# Mutations in a minibinder against a four helix bundle protein from Cytophagales

Target, a Cytophagales four helix bundle protein or one domain of it: MWDDFEENEEEDESEFDPKAHRDQIYAHPLMKKANEIVSLTHALVGSLDEARKELYGGMMMEDAMIMSAKFAGAEGVNDYIHKMENATIMKVHARHLNSMTYQLAMEETHAEEHLNLLREAIEEFKILFVAWVKGFDSQDRYDDGWGLFV

Starting minibinder, 66 residues: SEKIKEEARKEFEKLANKILNSDDDDDEELKELFKDAFYYFAVYFGFDDDDVEIFNLMLRVLDKMS

All structures, and all gains, losses and ties in binding, were computed rather than measured.

## Candidate 1: F55L

With F55L, in the binder's third helix, predicted affinity fell. Phe55 had rested against the target's Met61, Glu62 and Met65, which a smaller leucine may have covered less well. The variant could not be placed reliably, so its contacts were unknown, and the starting design remained the current lead.

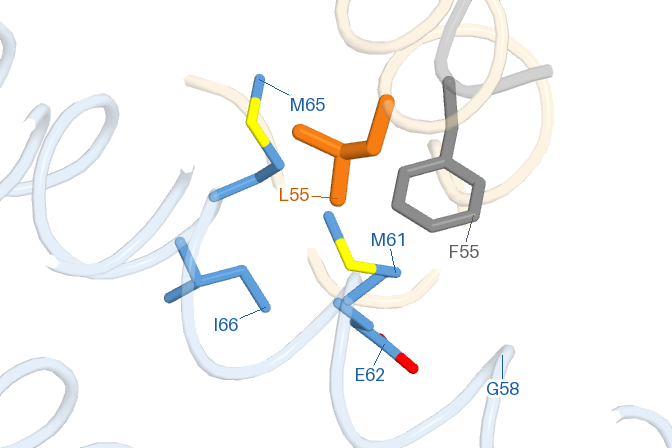
F55L near target Gly58, Met61, Glu62, Met65 and Ile66, with the old side chain gray, the new one orange and target residues blue. Only one of the repeated predictions is pictured each time, with dashes for its possible hydrogen bonds; the text follows the consensus of the predictions, so the two can differ.

## Candidate 2: Y39D

Y39D, in the second helix, sent computed binding down sharply. The binder's Tyr39 had formed a hydrogen bond with target His21 and lain against Arg22. No dependable model of the complex emerged, but a short, charged aspartate would probably have lacked both the reach and the surface of the phenolic ring.

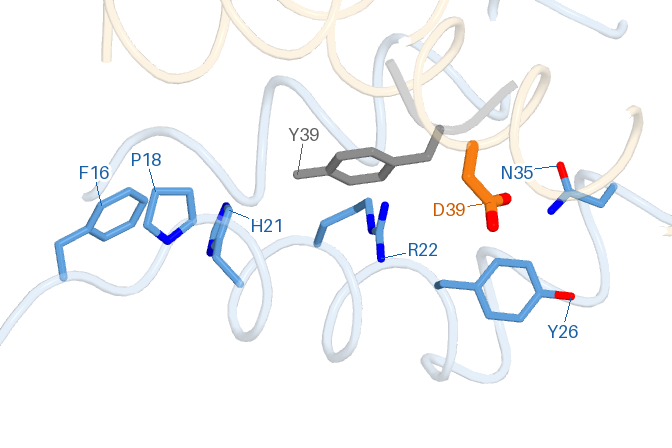
Y39D with target residues including His21, Arg22 and Tyr26.

## Candidate 3: F41I

The predicted effect of F41I was negative. Phe41, on the binder's second helix, had contacted target Met65. Methionine often sits favorably against aromatic rings, an interaction that isoleucine could not have reproduced, although the variant's uncertain placement left this explanation tentative.

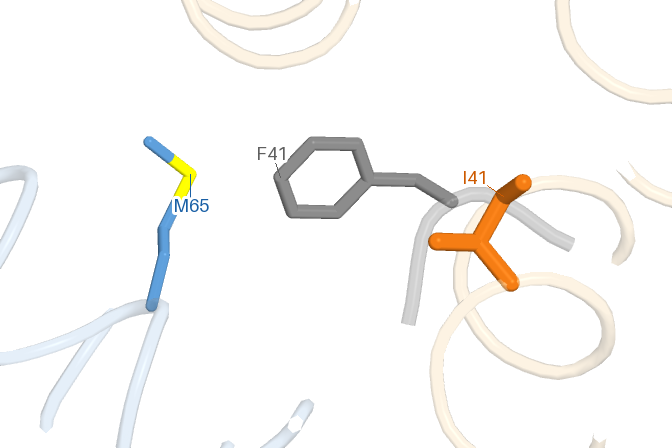
F41I and target Met65, with the variant laid onto the earlier design's pose.

## Candidate 4: L62R

Predicted affinity fell when L62R was introduced into the third helix. The binder's Leu62 had leaned on target His42, whereas arginine touched Val38 instead. The mutation thus gave up the histidine contact and brought a charged residue beside a nonpolar one, plausibly a poor exchange.

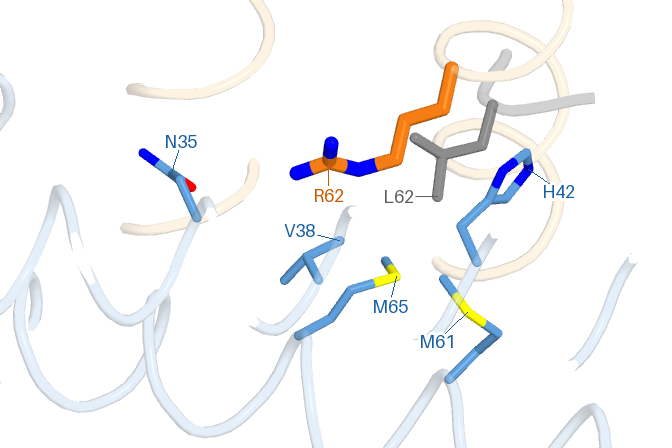
L62R with target residues including Val38 and His42.

## Candidate 5: K35Y

K35Y had a strongly negative predicted effect. Lys35, in the binder's second helix, had lain along target Tyr26 and shared a backbone hydrogen bond with it, but its positive charge was also close to target Arg22. Removing that repulsion might have seemed helpful, yet the variant had no trustworthy binding mode. A bulky ring may have fitted poorly where the flexible lysine had been.

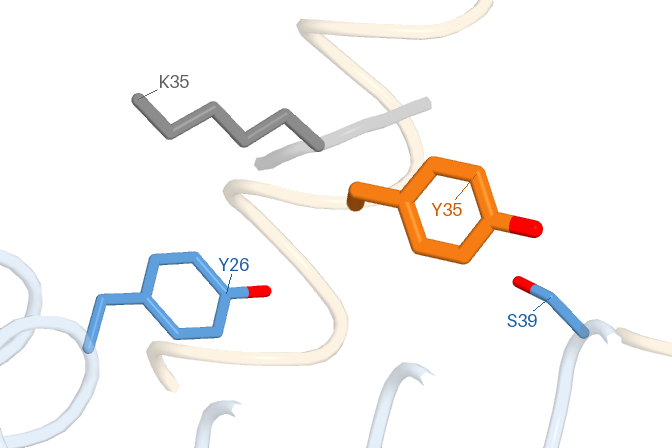
K35Y near target Tyr26 and Ser39, with the variant laid onto the earlier design's pose.

## Candidate 6: G46V

Computed binding went down with G46V. Gly46, in the binder's second helix, had made a backbone hydrogen bond to target Lys70. Valine's branched side chain may have obstructed this close approach, and it is also a mediocre helix former. The model was too uncertain to show what had happened.

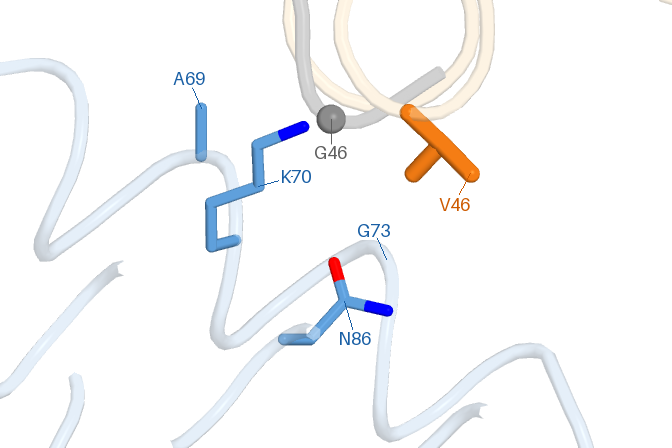
G46V near target Ala69, Lys70, Gly73 and Asn86.

## Candidate 7: F38W

F38W raised predicted affinity. Phe38, on the binder's second helix, had contacted the target's Asn35, Val38 and Ser68. Tryptophan kept these partners, extended to Tyr26 and Met65, and formed a hydrogen bond with Asn35. The larger indole, with its NH donor, appeared well suited to this partly polar site. Elsewhere, binder Asp49 gained contact with target Ile66. This candidate became the current lead.

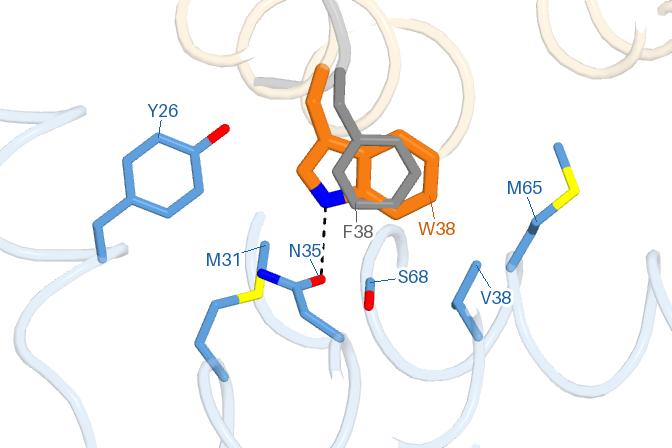
F38W among target Tyr26, Met31, Asn35, Val38, Met65 and Ser68.

## Candidate 8: D49N

Adding D49N, in the loop after the second helix, had a positive predicted effect. The binder's Asp49 had touched target Ile66 and Lys70 and formed a salt bridge with the latter; asparagine kept only the Ile66 contact. Meanwhile, binder Phe55 reached target Gly58, binder Leu62 reached target Met65, and binder Lys35 no longer sat close to the like charge of target Arg22.

A neutral amide may have been easier to accommodate beside isoleucine, or the small rearrangements may have outweighed the lost salt bridge. The current lead now carried F38W+D49N.

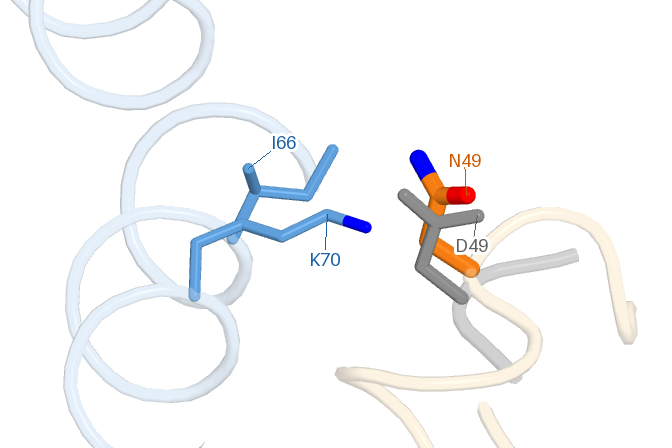
D49N beside target Ile66 and Lys70.

## Candidate 9: F55R

Predicted affinity fell steeply with F55R. In the current lead, Phe55 had covered the target's Gly58, Met61, Glu62 and Met65. Arginine could in principle have paired with Glu62, but no convincing complex was obtained. A charged group was probably ill suited to the methionine surface around it.

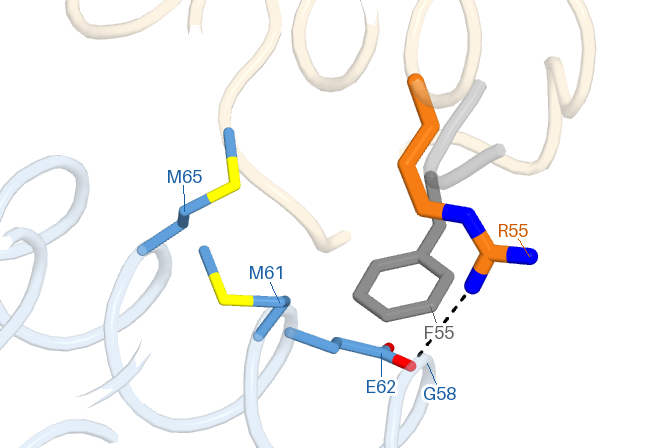
F55R near target Gly58, Met61, Glu62 and Met65.

## Candidate 10: K3A

K3A left computed binding essentially unchanged. Neither lysine nor alanine at this position in the binder's first helix made persistent contact with the target, which was consistent with the neutral result. The mutation was not kept.

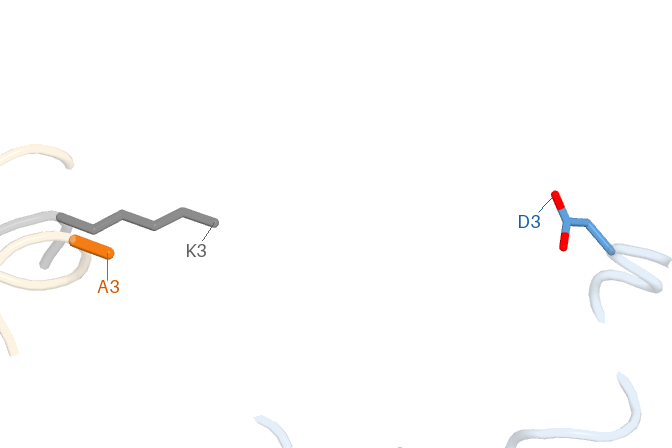
K3A with target Asp3.

## Candidate 11: F55L

On the F38W+D49N background, the predicted effect of F55L was strongly negative. Leucine retained the phenylalanine's contacts with target Glu62 and Met65 but lost those with Gly58 and Met61. The reduced coverage may have been costly in this design, though the contacts alone did not establish why the drop was so large.

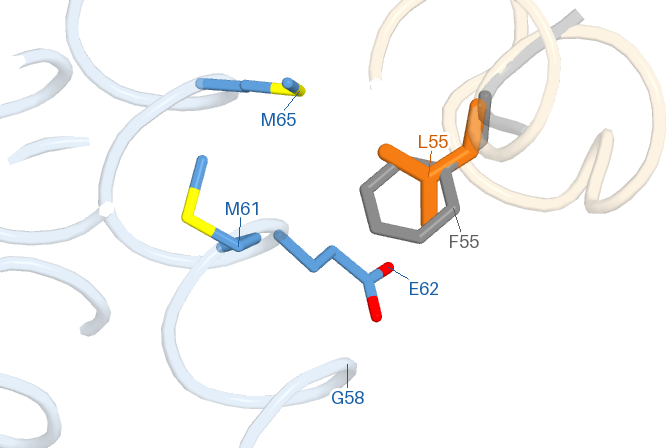
F55L beside target Gly58, Met61, Glu62 and Met65.

## Candidate 12: Y39F

Computed binding dropped markedly with Y39F, which removed only a hydroxyl group. The binder's Tyr39 had hydrogen bonded to target His21 and contacted Arg22 and Tyr26. Phenylalanine touched the target's Trp2, His21 and Arg22 and preserved a backbone hydrogen bond to Tyr26, but lost the bond to His21 and the packing against Tyr26. Binder Lys35 also came against target Arg22, while binder Leu62 left target Met65.

Together with Y39D, this suggested that the site needed a hydrogen bonding group held at the end of a ring.

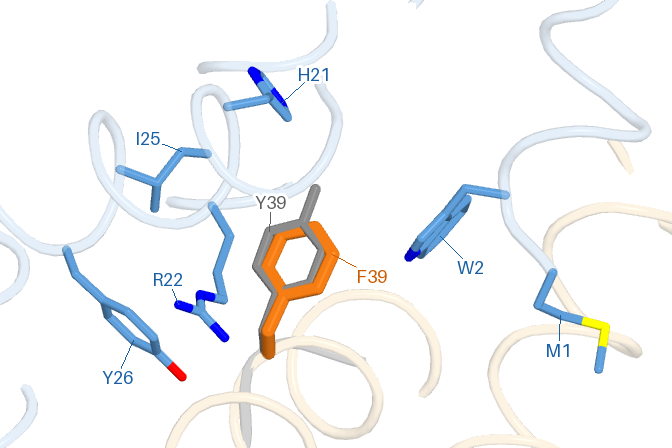
Y39F with target residues including Trp2, His21, Arg22 and Tyr26.

## Candidate 13: A42I

With A42I, predicted affinity rose. Ala42, in the binder's second helix, had only grazed the target's Met31, Ser68, Ala69 and Ala72. Isoleucine settled against all of them, apparently filling a largely nonpolar hollow that a methyl group had left open. The gain came despite lost contacts between binder Tyr39 and target Tyr26, and between binder Leu62 and target Met65. The current lead became F38W+A42I+D49N.

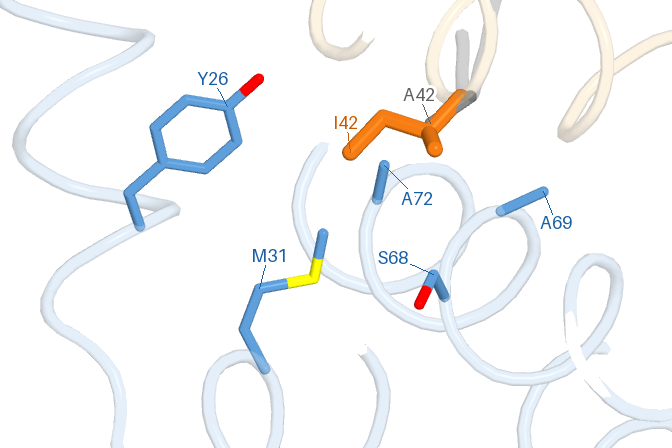
A42I among target Tyr26, Met31, Ser68, Ala69 and Ala72.

## Candidate 14: D36S

D36S caused a large fall in predicted affinity. Asp36, on the binder's second helix, had formed a salt bridge with target Arg22, whereas serine found no lasting partner. The binder shifted on the target, and its Glu32 also lost a salt bridge with Arg22, while its Lys35 lost packing against target Tyr26. The aspartate therefore seemed to anchor this edge of the interface.

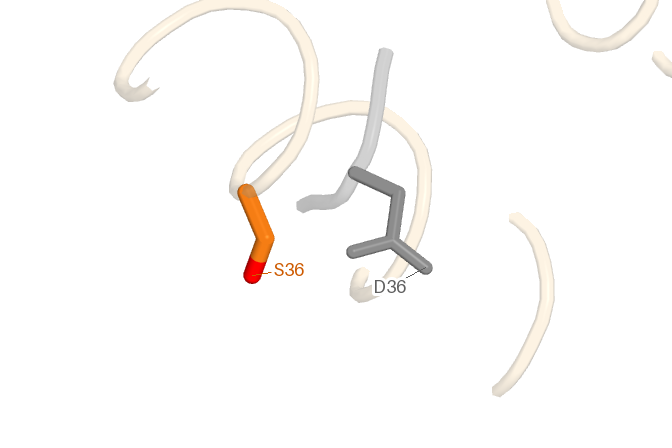
D36S, with the old binder laid onto the new pose and no target residue close enough to be drawn.

## Candidate 15: F55L

In the F38W+A42I+D49N design, the predicted effect of F55L was neutral. Leucine again held target Glu62 and Met65 while giving up Gly58 and Met61. This time, however, binder Trp38 gained contact with target Phe5, and binder Asn49 with target Lys70.

These additions, or the support of Ile42, may have offset the loss. Because the local contacts matched those of candidate 11, the cost of leucine appeared to depend on the rest of the interface. The current lead kept Phe55.

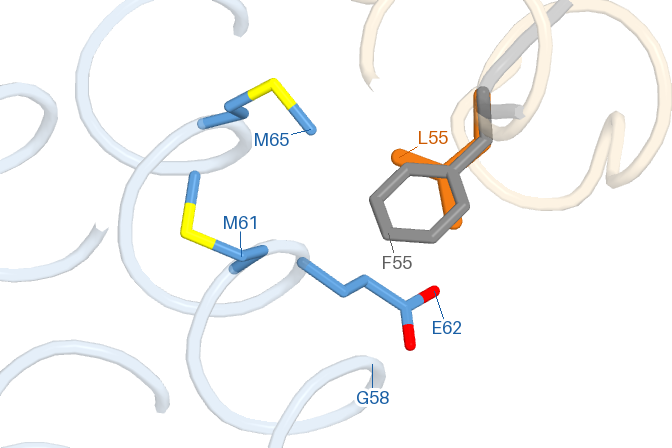
F55L near target Gly58, Met61, Glu62 and Met65.

## Candidate 16: L59V

Computed binding held about level with L59V, in the third helix. The binder's Leu59 had contacted target Met61 and Met65, while the shorter valine only brushed Met65. Those contacts apparently contributed little in this design, and the mutation was not carried forward.

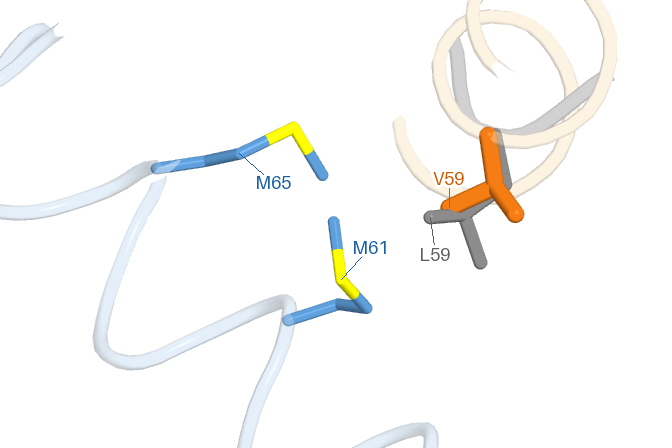
L59V beside target Met61 and Met65.

## The resulting design and what the target favored

The best design was F38W+A42I+D49N, from candidate 13. Its predicted affinity was far higher than that of the starting minibinder, and its interface was modelled with confidence.

Final sequence: SEKIKEEARKEFEKLANKILNSDDDDDEELKELFKDAWYYFIVYFGFDNDDVEIFNLMLRVLDKMS

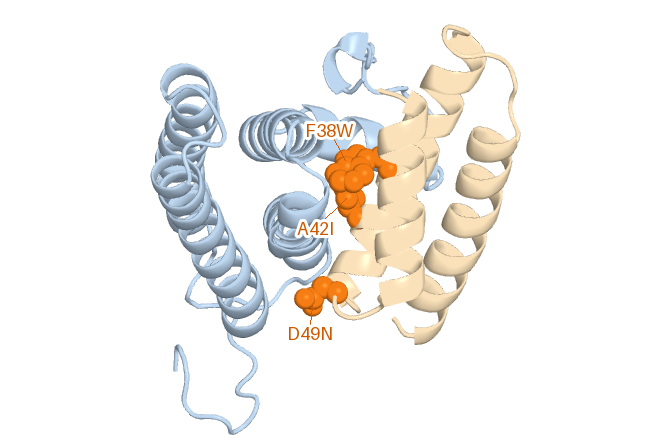
The whole final complex, with the target pale blue, the binder pale orange and the side chains that differ from the start shown as orange spheres.

The predictions favored an interface carried mainly by the binder's second helix. Position 38 preferred tryptophan, which spanned the target's Tyr26, Val38 and Met65 and hydrogen bonded to Asn35. Position 42 preferred a hydrophobic side chain large enough to fill the space by target Met31 and Ala69. Binder Phe41 was favored over isoleucine against target Met65, and binder Phe45, never varied, covered target Ile66 and Ala69.

Around this core, the predictions favored specific polar partners: binder Tyr39 with its hydroxyl for target His21, and an acid at binder position 36 for target Arg22. Not every salt bridge deserved keeping, since neutral Asn49 did better than the aspartate that had paired with target Lys70. On the binder's third helix, phenylalanine was the most dependable residue at 55 and leucine was preferred to arginine at 62, while position 59 tolerated valine.

The changes to avoid, according to the predictions, were arginine at binder positions 55 and 62, tyrosine in place of Lys35, valine in place of Gly46, and loss of the Tyr39 hydroxyl or the Asp36 carboxylate.